A nanobody against a DPANN-group glyoxalase

The surface covered on this glyoxalase, from the DPANN group, consists of several strands, a short helix and neighbouring loops, and it mixes nonpolar with charged side chains. Every structure and binding outcome here comes from computation rather than experiment.

The target sequence, possibly one domain of the protein: MEKEMNSVVHFEIPFDDKKRASAFYEKVFGWQLQDIEEMDYVIARTGETDPKTFMLKKIGIINGGMYKRDEKSSPTPVLVIDVPDINSKLKEIQENGGEITKEKSTIGDMGYYAQAKDTEGNIIGIWETIKK

The starting nanobody: QVQLVESGGGLVQPGGSLRLSCVDSRSIESAILLNWYRQAPGKERELVAALTYKGGTNYADSVKGRFTISRDNAKNTVYLQMRDLKPEDTAVYYCNLEYLVQRDGSPWGQGTQVTVSS

Residues are numbered sequentially along each chain, not by an antibody scheme. Each trial edits the parent sequence, meaning the best design so far.

The first trial is E29K+S30R, in CDR1. The starting nanobody has no reliable placement, so the old residues have no assignable contacts. The pair is predicted to boost binding and is carried forward. Lys29 grazes target Asp109, while Arg30 lies against target Asp109 and Lys132. Added positive charge may suit the aspartate, though neither edit is isolated.

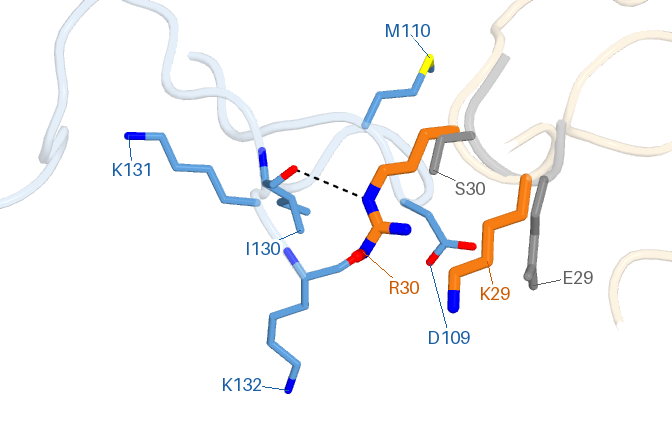
E29K+S30R near target Asp109 and Lys132, with old side chains gray, new ones orange and target residues blue. Throughout, dashed lines are the polar contacts of just the one model drawn; a bond that most other predictions lack is treated as absent in the text.

L100N+G105T alters CDR3. Leu100 rests on target Tyr41, Met110 and Trp127 and makes a backbone hydrogen bond to His10; Gly105 skims target Leu56. The pair is predicted to be very harmful, leaving no dependable placement. A polar amide probably suits that nonpolar patch poorly, but replacing the flexible glycine could also matter.

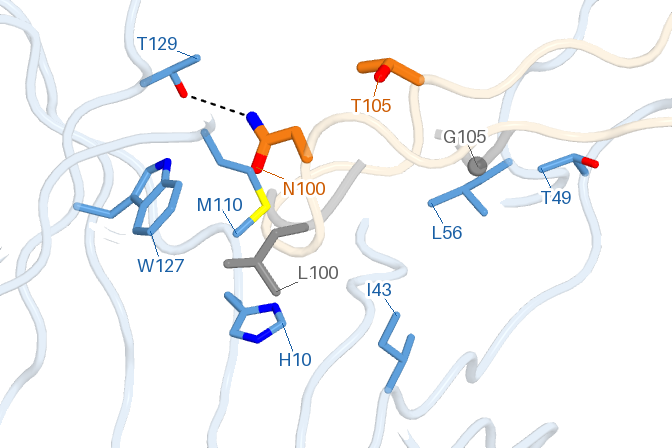
L100N+G105T with target His10, Leu56, Met110 and Trp127.

K29H replaces the lysine that grazes target Asp109. It is predicted to be harmless but no gain, and the parent sequence stays. His29 lies against the same aspartate, suggesting that a full positive charge is unnecessary here.

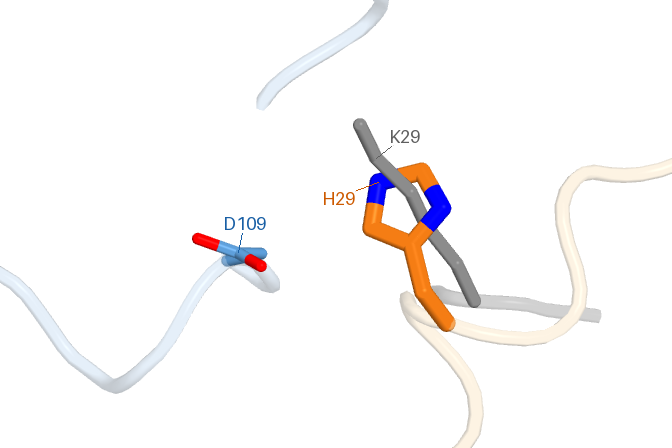
K29H beside target Asp109.

In I32V+L33P, the outgoing Ile32 contacts target Ile36, Met39 and Met110, and Leu33 contacts target Gln34 and Ile36. Binding is predicted to diminish sharply, and the placement becomes uncertain. Valine offers less nonpolar surface and proline constrains the backbone; either could unseat CDR1.

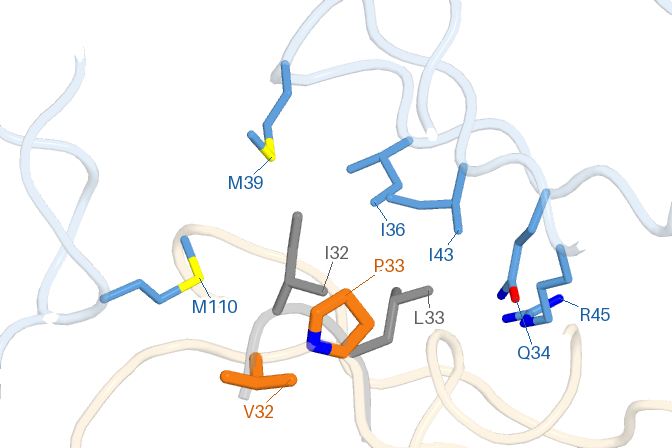
I32V+L33P, laid onto the earlier pose, with target Gln34, Ile36, Met39 and Met110.

K29N again replaces the lysine near target Asp109. Predicted binding is essentially unchanged, and lysine is retained. Asn29 makes similarly faint contact, so this position appears to accept varied polar residues.

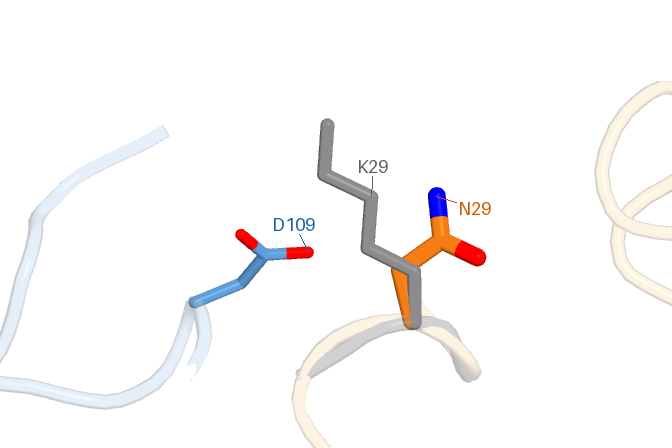
K29N beside target Asp109.

N35R+V101L changes an asparagine hydrogen-bonded to target Gln34 and a valine lying on target Val9 and Trp127. The combination is predicted to be very harmful, and no convincing pose remains. Both replacements are larger, so crowding at either site is plausible.

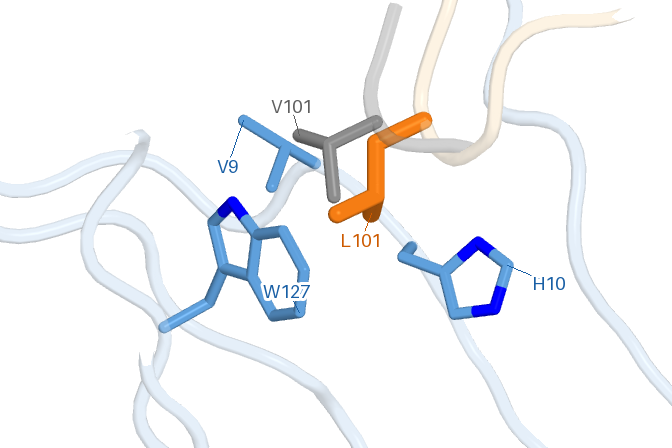
V101L with target Val9, His10 and Trp127.

Next comes G56R+Q102S+S106N. Gly56, in CDR2, brushes target Glu38, Gln102 brushes target Val9 and Asn63, and Ser106 has no lasting partner. Together the edits are predicted to diminish binding. The model no longer settles on a pose, and such light original contacts do not explain why.

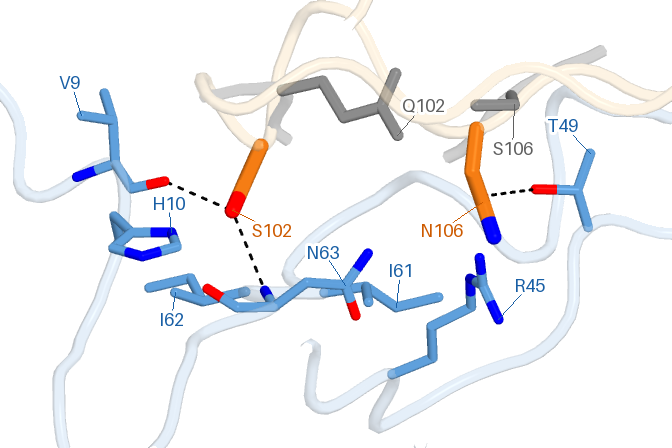
Q102S+S106N with target Val9, His10 and Asn63.

L100M+S106R replaces the leucine on target Tyr41, Met110 and Trp127, along with the partnerless serine. The pair is predicted to be harmless, without benefit, and is not kept. Met100 contacts target His10 and Trp127, while Arg106 meets the like charge of target Arg45. Flexible, nonpolar methionine seems a tolerable substitute, although opposing effects could be cancelling.

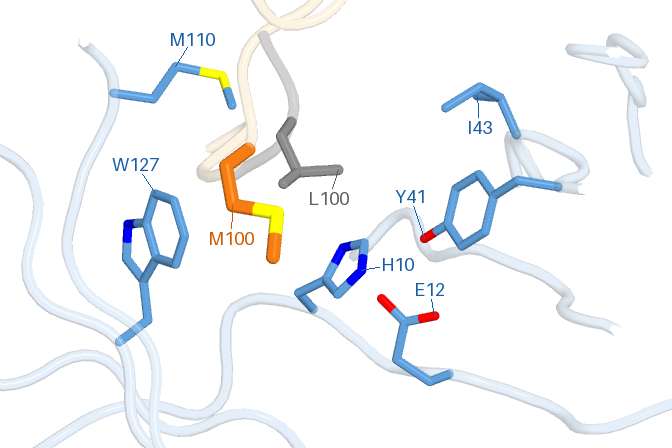
L100M with target His10, Tyr41, Met110 and Trp127.

Y53G+G56Y+E98D changes three contacts: Tyr53 on target Met39, Gly108 and Met110, Gly56 near target Glu38, and Glu98 in a salt bridge with target Arg45. The set is predicted to be harmful, with no trustworthy placement. Losing the ring, adding bulk at 56 or shortening the acid's reach could each be responsible.

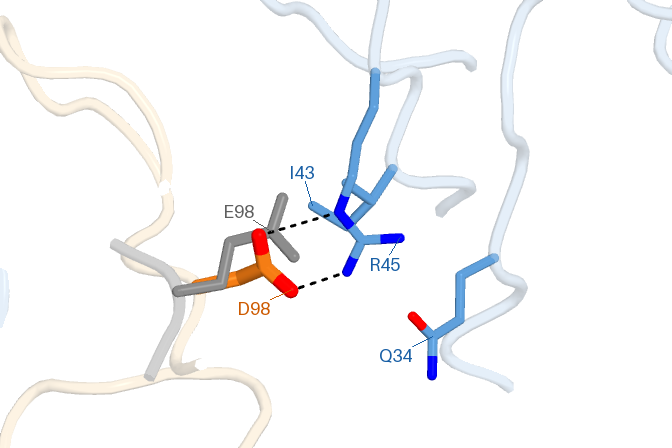
E98D with target Gln34, Ile43 and Arg45.

A50L enlarges a CDR2 residue that just reaches target Gln34. This edit is predicted to be helpful and joins the parent sequence. Leu50 still only grazes Gln34, but binder Tyr53 gains a hydrogen bond to the backbone of target Asp109, and binder Tyr37 and Trp108 engage target Phe54. Binder Asn35 loses its bond to Gln34. The benefit may be indirect, through altered seating of the nanobody.

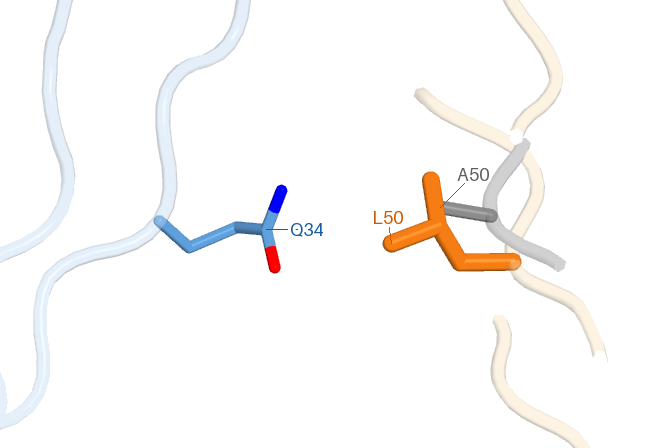
A50L beside target Gln34.

L100F puts a ring in place of the leucine on target Tyr41, Met110 and Trp127. It is predicted to diminish binding. Phe100 contacts target His10, Val80 and Trp127, the pose shifts, and binder Tyr53 loses its backbone partner at Asp109. The site seems to accommodate an aliphatic chain better than a bulky, rigid ring.

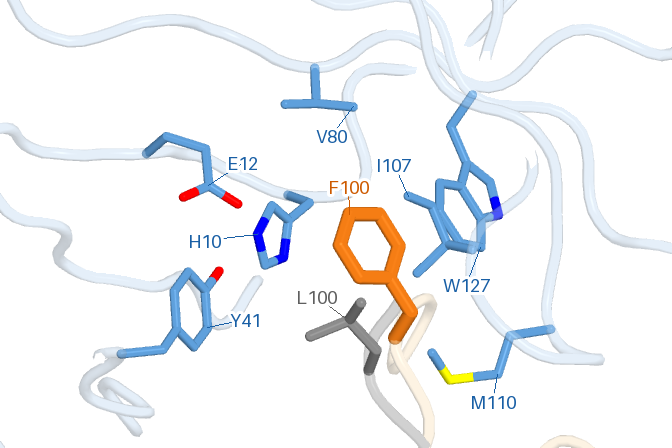
L100F with target His10, Tyr41, Val80, Met110 and Trp127.

G56R alone replaces a glycine that now makes a backbone hydrogen bond to target Glu38. The predicted effect is neutral, so the parent sequence stands. Arg56 forms salt bridges with target Glu37 and Glu38, but these may only repay the cost of stripping water from the charges.

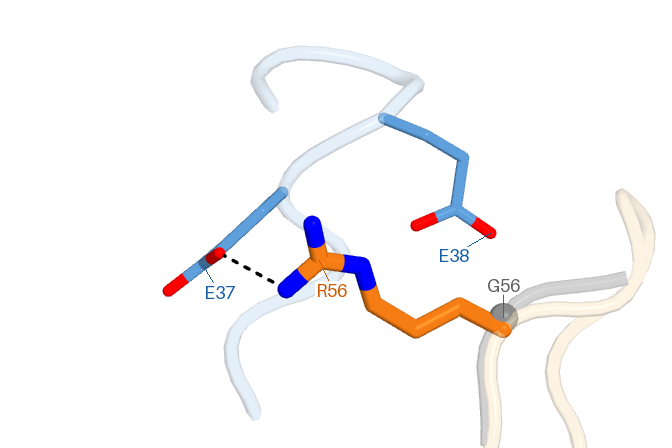
G56R with target Glu37 and Glu38.

A31Y changes a CDR1 alanine with no persistent target contact. It is predicted to boost binding and is adopted. Tyr31 only brushes target Met110. Binder Lys29 settles against target Asp109 as Arg30 loses a hydrogen bond there, and binder Tyr94 meets target Phe54 as Tyr37 loses that contact and Trp108 its hydrogen bond. These exchanges do not clearly explain the gain.

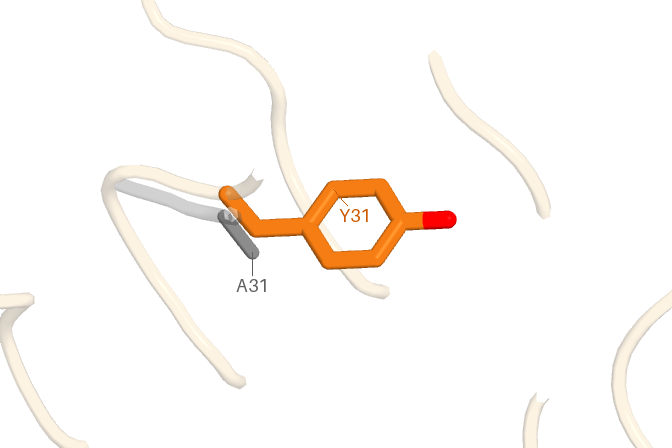
A31Y, with no target residue close enough to be drawn.

In K54Y+G56R+S106N, the outgoing Lys54 lies against target Glu38, Gly56 skims the same residue, and Ser106 remains unengaged. The trio is predicted to be helpful and enters the parent sequence. Tyr54 covers target Glu38 and Met39, Arg56 forms a salt bridge with Glu37 and a backbone hydrogen bond to Glu38, and Asn106 finds no steady partner. Since G56R alone was neutral, the tyrosine is a likely contributor, though it is not isolated.

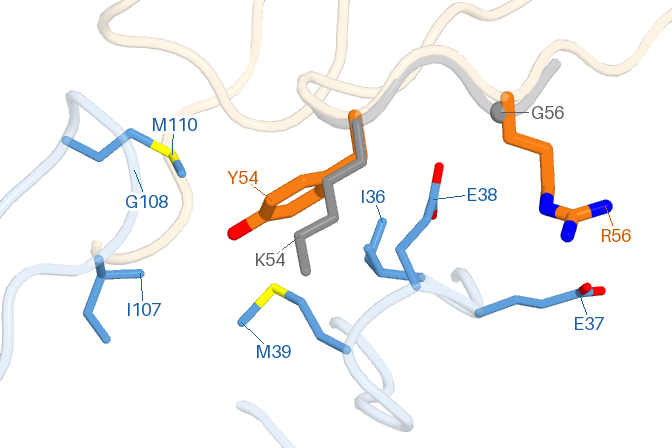
K54Y+G56R with target Glu37, Glu38 and Met39.

Y54I exchanges that ring on target Glu38 and Met39 for a branched chain. A large fall in binding is predicted. Ile54 reaches only Glu38, and binder Arg56 loses its backbone hydrogen bond. The broad ring probably spans the helix and steadies CDR2 in a way that nonpolar character alone cannot.

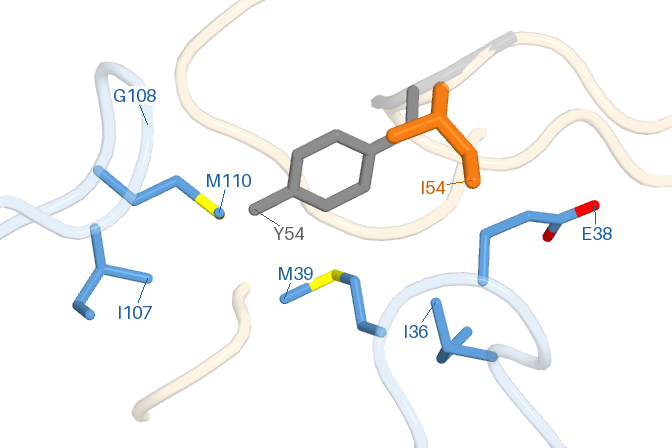
Y54I with target Glu38 and Met39.

Y53L replaces a tyrosine that lies along target Gly108, Asp109 and Met110 and hydrogen-bonds to Asp109, including its backbone. The edit is predicted to be harmful and is dropped. Leu53 touches only Met110, suggesting that this loop rewards a flat side chain able to form hydrogen bonds.

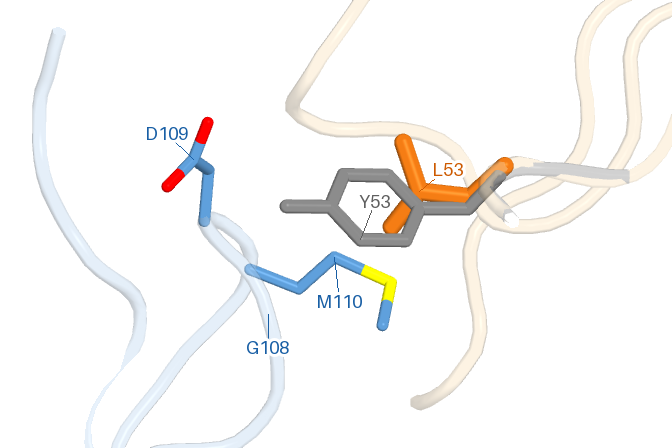
Y53L with target Gly108, Asp109 and Met110.

The best design overall carries E29K+S30R+A31Y+A50L+K54Y+G56R+S106N. It is predicted to bind far better than the start, with moderate confidence in its interface.

Its sequence: QVQLVESGGGLVQPGGSLRLSCVDSRSIKRYILLNWYRQAPGKERELVALLTYYGRTNYADSVKGRFTISRDNAKNTVYLQMRDLKPEDTAVYYCNLEYLVQRDGNPWGQGTQVTVSS

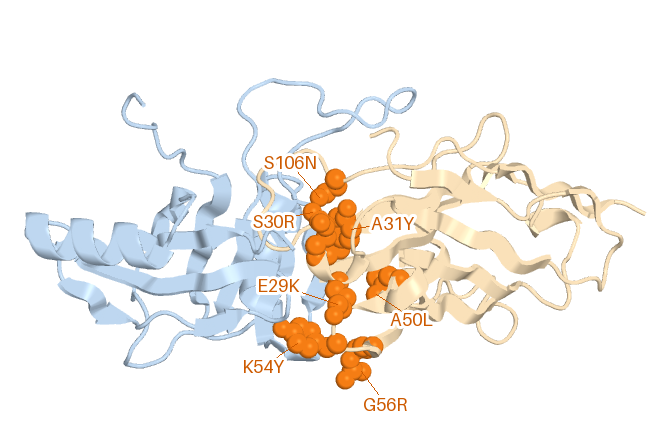
The final complex, with the target pale blue, the binder pale orange and side chains that differ from the start as orange spheres.

For this target, the predictions favor two CDR2 tyrosines: Tyr53 bonding to the target's Asp109 loop and Tyr54 covering its Glu38 and Met39. They favor a mid-sized aliphatic residue at binder position 100, against target Tyr41 and Met110, and also Leu50 and Tyr31, whose benefits seem indirect. Binder Ile32, Leu33 and Val101 supply further nonpolar contact, though each was changed only alongside another edit. Binder Tyr94, Trp108 and Arg45 meet target Phe54.

Modelled salt bridges join binder Arg56, Glu98 and Arg103 to target Glu37, Arg45 and Asp82, respectively, but adding the arginine at 56 brings no predicted gain by itself. Position 29 tolerates several polar residues. The predictions disfavor aliphatic replacements for Tyr53 or Tyr54 and phenylalanine at 100, and, less certainly, a polar residue at 100, proline at 33 or extra bulk at 35 and 101.